# Minibinder variants against bacterial 3-dehydroquinate dehydratase

Target, 3-dehydroquinate dehydratase: MVSSDLLLLNGPNLNLLGIREPHIYGNTSLKELEEELIQFAESRGCALHTFQSNHEGDLVERIHRSKDVKGIILNPGAFMSYSYSLRDAISSVSTPVVEVHISNIYSRESWRHKSVISDVVIGQISGFGKYSYMLGIEAIIYHTHSGAV

Starting binder, 73 residues: SNSDEELNAAISRRQPDSVEEYFDYMLENGIPAAQKKFFREHGVIVTLKGFTVERAYAAGRNAVDYAKAKAAQ

Modelled complex:
Amino acid sequence: MVSSDLLLLNGPNLNLLGIREPHIYGNTSLKELEEELIQFAESRGCALHTFQSNHEGDLVERIHRSKDVKGIILNPGAFMSYSYSLRDAISSVSTPVVEVHISNIYSRESWRHKSVISDVVIGQISGFGKYSYMLGIEAIIYHTHSGAV
Amino acid sequence: SNSDEELNAAISRRQPDSVEEYFDYMLENGIPAAQKKFFREHGVIVTLKGFTVERAYAAGRNAVDYAKAKAAQ
Repeated sequence: MVSSDLLLLNGPNLNLLGIREPHIYGNTSLKELEEELIQFAESRGCALHTFQSNHEGDLVERIHRSKDVKGIILNPGAFMSYSYSLRDAISSVSTPVVEVHISNIYSRESWRHKSVISDVVIGQISGFGKYSYMLGIEAIIYHTHSGAV
Repeated sequence: SNSDEELNAAISRRQPDSVEEYFDYMLENGIPAAQKKFFREHGVIVTLKGFTVERAYAAGRNAVDYAKAKAAQ
């Protein structure tokens, strides 16, 4: 039986959410965001686990240990631009992963327009702020067909 | 000063009513049309395996309704 648990992974610099570049990311802290998303996931019948790291290897290892959740919502931060280790970690597990971004990365610097993980995730949602994460949670639920309720 | 304007714009774009407008428009006009109309205001749904317009709307509706219910508490 697949767990009802979800995993939220935030990559580098997301620990500074609400402080850095609030004109891009807003003024909500990472802790506030995580608490809201935990409550939202609960409203959908799912327990949400959260993890953030500035270290590529930490994210890779957490993905390797993801068989206990039904899906991952991943904001890869800057690792989206160059982390083939992260790409291969996602490819190595059967756990579905959805890529999310707070800002619209397509309206920003050109180096943000190519995601090295895009071919191994089930989708990408960019630019809806916290709603990118909520849409990602919904995407995992629909993908696993357990979220009809 | 410029930061204050951009912060207020970012906050405005991410309020439930603004996100609701995106998804209502998308339901009537399709995902490409919504992305074109709201490109600077909102984001993109690049791909979601197995998602139709109706599923994307239902997902957006769930998120917006949740946020509005929380704000009313």

The site centered on a target strand (G123 to S126), the loop carrying target F128, and a helical face including target Y131, M134, L135 and E138. The binder paired a short strand with the target's and set its helices against the surrounding surface. Below, target residues are labeled as such, and all others are the binder's.

All complexes were modeled, and all binding outcomes were predicted from them rather than measured. The starting binder was the first working design.

## 1. Y22->I

Y22, in helix 1, lay against target F128. With isoleucine there, predicted affinity fell. I22 still reached target F128, but H42 no longer did, suggesting that tyrosine better supported the packing around that ring.

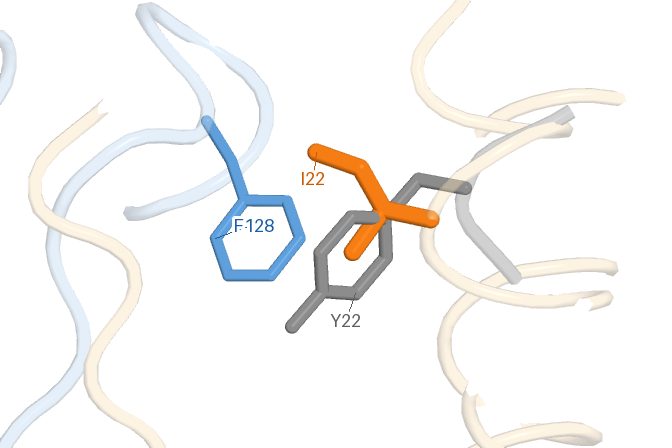
Y22->I beside target F128, with the old side chain gray, the new one orange and the target blue. Throughout, dashed lines are the polar contacts of just the one model drawn; the description keeps to bonds found in a majority of the models.

## 2. Q15->W/P16->M/A63->Q

Q15 and P16 in helix 1 grazed target Y131, while A63 in helix 3 sat against target Y131 and M134. Relative to the working design, this candidate was predicted to bind far worse. It could not be placed reliably. Crowding by three larger side chains was plausible, but none was tested alone.

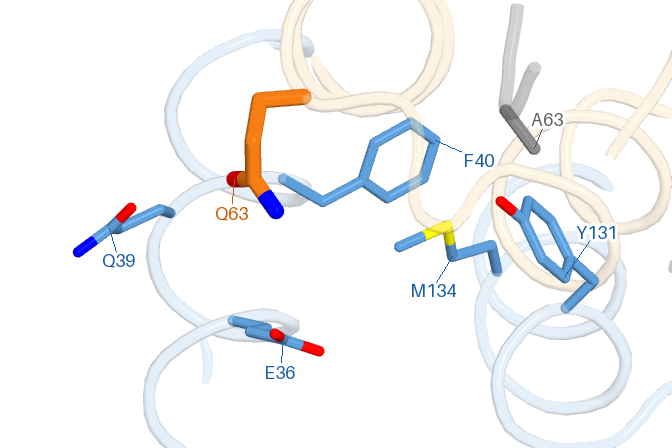
A63->Q laid onto the earlier pose, with target E36, Q39, F40, Y131 and M134.

## 3. F23->V

F23 in helix 1 touched target F128 and L135. Valine greatly weakened modeled binding. No dependable pose emerged, perhaps because valine, although hydrophobic, was too short to fill the ring's space.

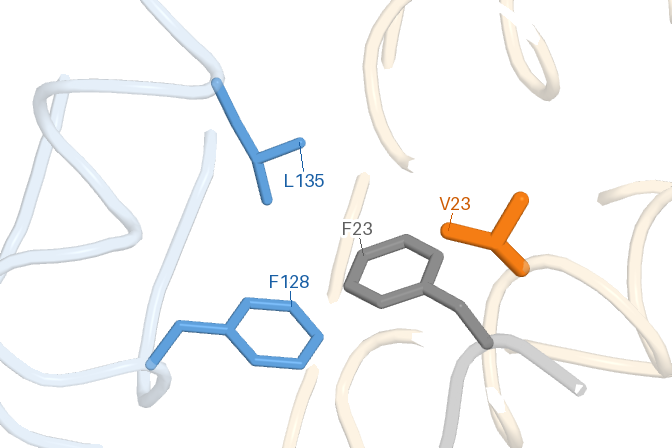
F23->V with target F128 and L135.

## 4. Y22->A/F23->N/T47->V

Y22 and F23 met target F128, F23 also met target L135, and strand residue T47 brushed target I122, G123 and Q124. With all three mutated, computed binding dropped sharply. The pose was uncertain. Losing both aromatic rings probably removed important nonpolar packing, though the individual effects were not separated.

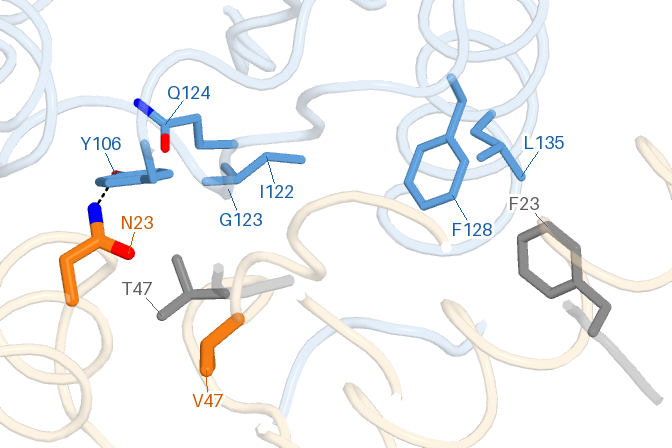
T47->V and F23->N with target Y106, I122, G123, Q124, F128 and L135.

## 5. E6->D

E6, early in helix 1, rested against target H23. When the binder carried aspartate, predicted affinity held about steady. The shorter acid had no persistent partner, so the original contact probably contributed little. The working design kept E6.

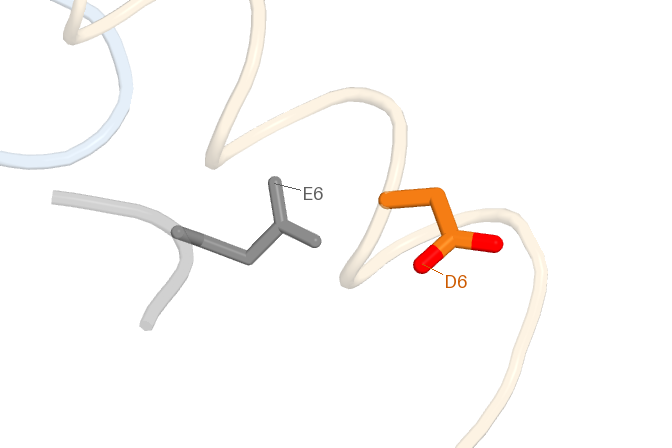
E6->D with the old binder laid onto the new pose and no target residue near enough to draw.

## 6. R40->P/G43->E/N62->D

R40 in helix 2 had no stable target contact, and loop residue G43 skimmed target N104 and S126 to F128. N62 in helix 3 hydrogen-bonded to target E138. Against the working design, predicted binding was far worse. No trustworthy pose was available to explain it. Proline could have broken the helix, glutamate strained the loop, or aspartate repelled target E138.

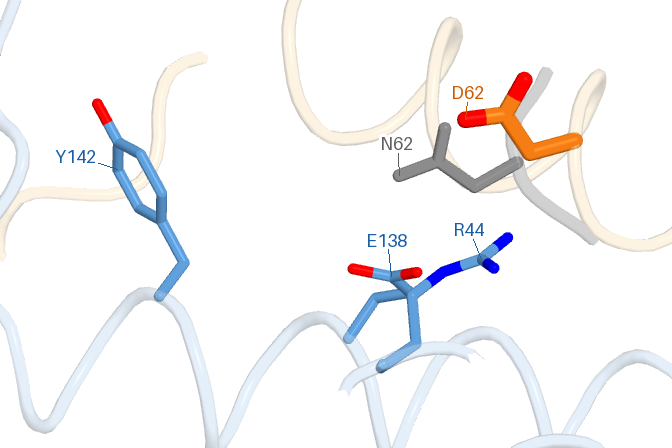
N62->D with target R44, E138 and Y142.

## 7. A63->G

The methyl group of A63 nestled against target Y131 and M134. Removing it severely weakened predicted binding. The binder's placement became unclear. Glycine likely left a packing gap and made helix 3 more flexible.

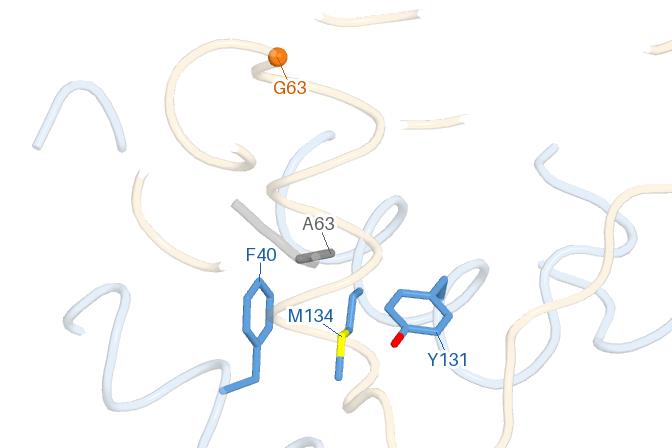
A63->G laid onto the earlier pose, with target F40, Y131 and M134.

## 8. R14->Y/R40->S/T47->W

R14 in helix 1 hydrogen-bonded to the backbone of target I24 and I102 and touched target F128 and G129. R40 lacked a steady partner, and T47 lightly met target I122 to Q124. With these mutations, modeled binding stayed about level, and none was retained.

The pose shifted. Y14 hydrogen-bonded to the backbone of target G127 and lay along target G127 to G129 and Y131. W47 contacted target G123 and Q124, pairing backbones with the latter, while S40 grazed target N104 and S107. E6 gained a salt bridge to target R108. The new interactions seemed to offset those lost.

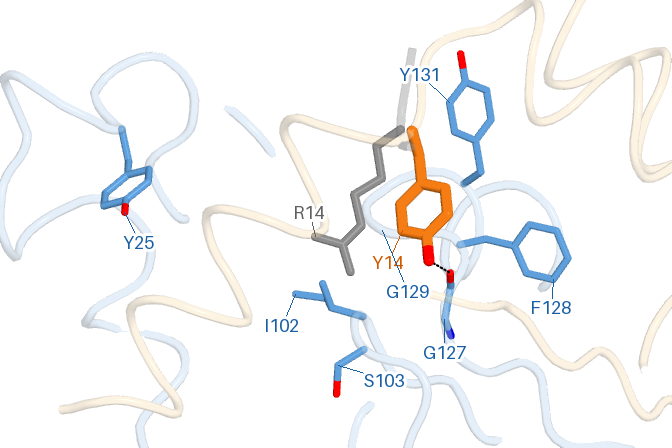
R14->Y with target Y25, I102, S103, G127, F128, G129 and Y131.

## 9. Y22->I/R40->V/Y66->W

Y22 touched target F128, R40 made no lasting target contact, and Y66 in helix 3 leaned on target F40 and S43. With this combination, expected affinity fell steeply.

In a shifted pose, W66 also reached target E36, Q39 and M134, while V40 remained unengaged. I22 only grazed target F128, H42 lost that ring, and F39 lost its backbone hydrogen bond to target N104. Y22->I had been unfavorable alone and may have contributed.

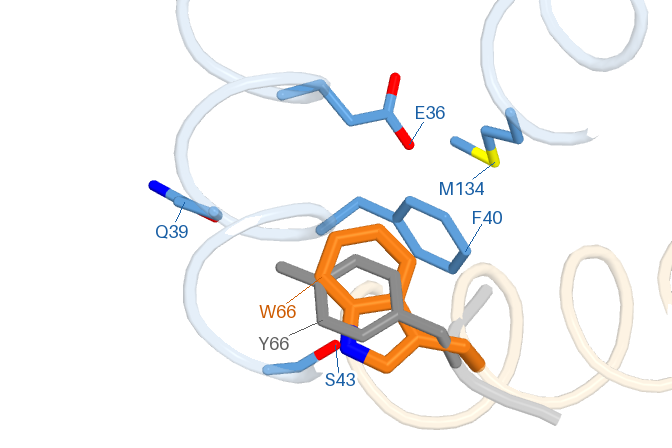
Y66->W with target E36, Q39, F40, S43 and M134.

## 10. E6->H/P16->S/Y66->W

E6 contacted target H23, P16 brushed target Y131, and Y66 met target F40 and S43. Relative to the working design, this candidate was predicted to bind better, and all three mutations were carried forward.

H6 had no steady partner, S16 settled against target Y131, and W66 spread across target E36, Q39, F40 and M134. D4 and N8 gained hydrogen bonds to target N27. Removing proline may have relaxed helix 1 while the larger indole covered more surface. Credit could not be divided, particularly as W66 had also appeared in candidate 9.

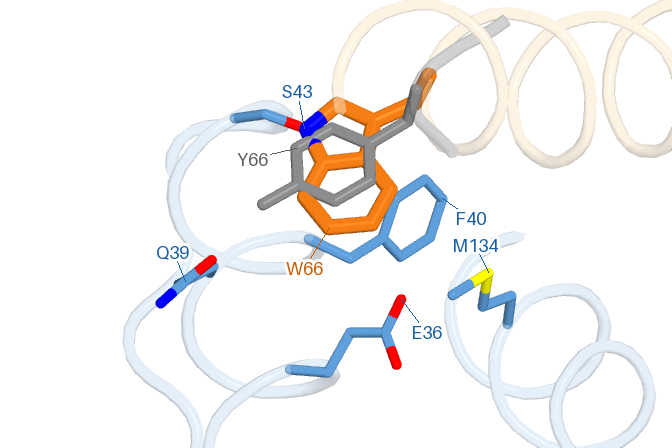
Y66->W among target E36, Q39, F40, S43 and M134.

## 11. S18->L

S18 in helix 1 made only glancing contact with target F128. Leucine greatly improved predicted binding and joined the working design. L18 rested against that ring, probably burying a nonpolar surface that the small, polar serine covered poorly. Elsewhere, N8 gained a hydrogen bond to target T28, and S12 to target Y131.

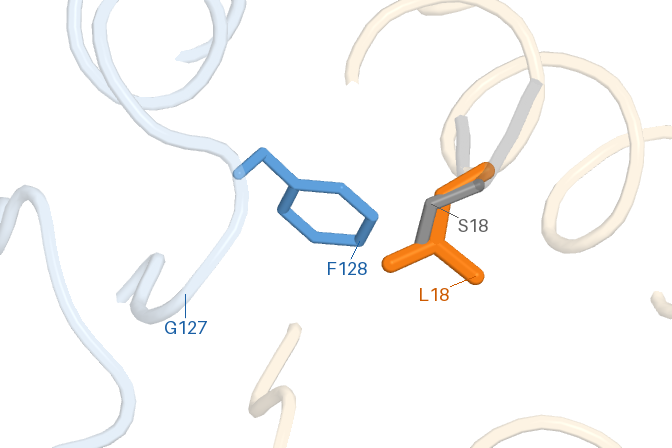
S18->L with target G127 and F128.

## 12. L18->I/V44->N/A58->V

L18 touched target F128, loop residue V44 met target G127 and F128, and A58 in helix 3 met target Y142. With the three replaced, computed binding dropped sharply.

I18 and N44 both still contacted target F128, and N44 hydrogen-bonded to the backbone of target G127. Neither V58 nor A59 held on to target Y142. Beta-branched residues in helices, or a polar amide beside the ring, might have been costly, but no single cause was isolated.

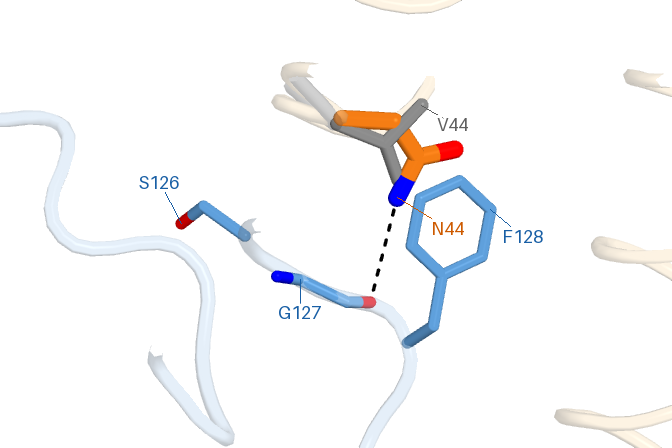
V44->N with target S126, G127 and F128.

## 13. A63->V

A63 now lightly contacted target F40, Y131, M134 and L135. When the binder carried valine, predicted affinity fell greatly. V63 made no stable target contact, and hydrogen bonds from N8 to target T28 and from S12 to target K130 and Y131 disappeared. Together with the glycine result, this suggested a need for a small, helix-favoring side chain.

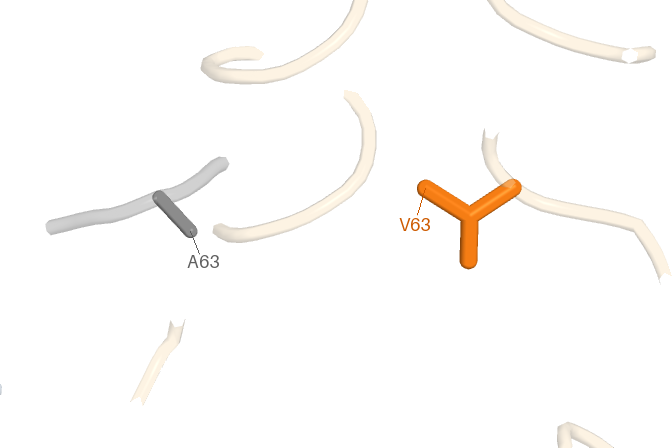
A63->V with the old binder laid onto the new pose and no target residue within drawing range.

## 14. F23->E

F23 lay against target L135. Compared with the working design, the glutamate variant was expected to bind far worse. It had no reliable pose. A charge probably suited this nonpolar spot poorly and, as with valine, the ring's bulk was missing.

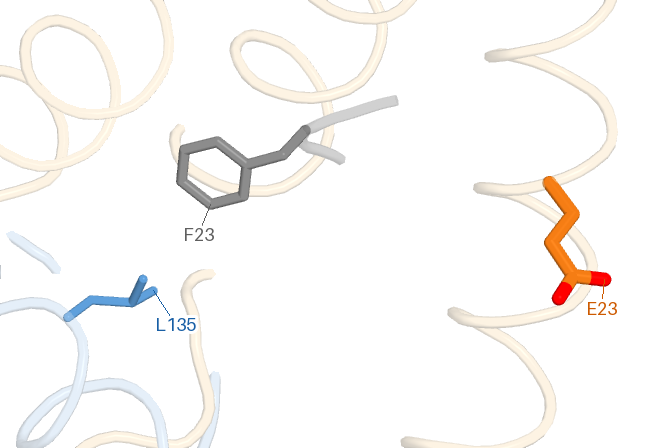
F23->E laid onto the earlier pose, with target L135.

## 15. N62->K

N62 touched and hydrogen-bonded to target E138. Lysine had little effect on predicted binding and was not kept. K62 still contacted target E138, without the hydrogen bond, and also lay against target R44. Repulsion from the arginine may have canceled any attraction to the glutamate.

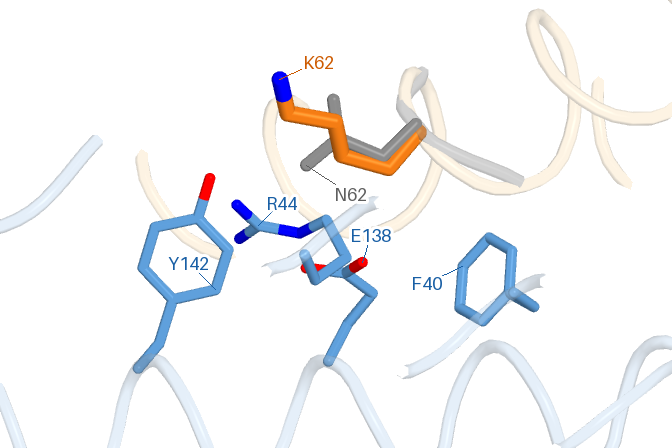
N62->K with target F40, R44, E138 and Y142.

## 16. L48->V

L48, on the binder's strand, rested on target I125. With valine substituted, modeled binding held roughly steady, and L48 stayed. V48 touched target I125 and A139, while F51 and A59 lost target Y142. Either aliphatic residue appeared adequate here.

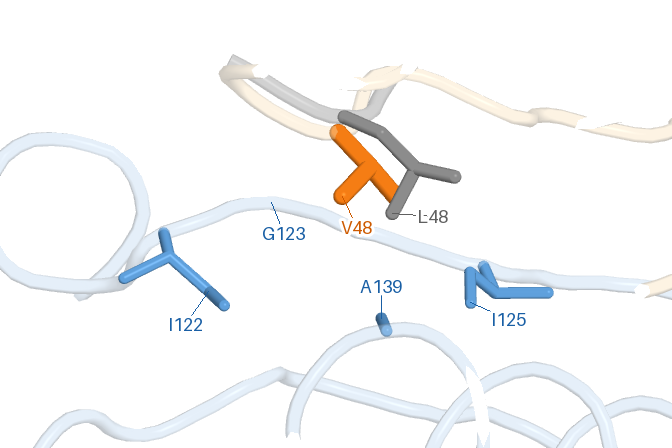
L48->V with target I122, G123, I125 and A139.

## The resulting design

Candidate 11 ranked best overall, carrying E6->H/P16->S/S18->L/Y66->W. It was predicted to bind far better than the start, with a confidently modeled interface.

Final sequence: SNSDEHLNAAISRRQSDLVEEYFDYMLENGIPAAQKKFFREHGVIVTLKGFTVERAYAAGRNAVDWAKAKAAQ

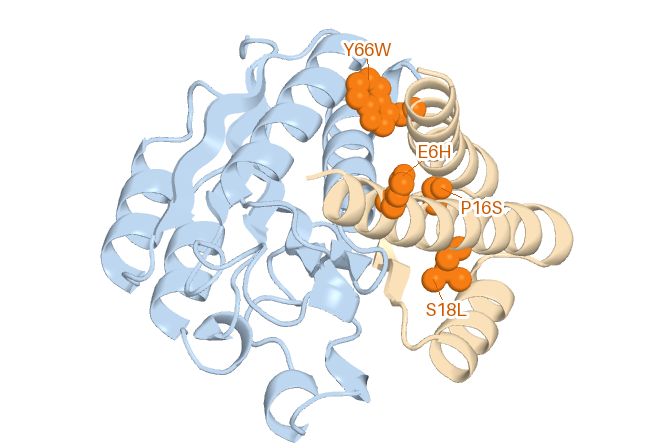
The final complex, with the target pale blue, the binder pale orange and side chains that differ from the start as orange spheres.

## What the target wanted from a binder

The predictions favored a hydrophobic helix face over target F128, Y131 and L135, with leucine at 18 and aromatic rings at 22 and 23 around V19. They also favored alanine at 63, over both glycine and valine.

In the final model, I45, T47 and K49 formed backbone hydrogen bonds with target S126, Q124 and I122, respectively, and W66 covered the surface around target F40 and M134. H6, S16 and W66 were supported only as a group. There was latitude for either acid at 6, valine at 48 and lysine at 62.

The predictions argued against shrinking or charging F23, replacing Y22 with isoleucine, and resizing A63. Extra contacts alone did not ensure better predicted binding, especially when the pose shifted and existing contacts around target F128 were lost.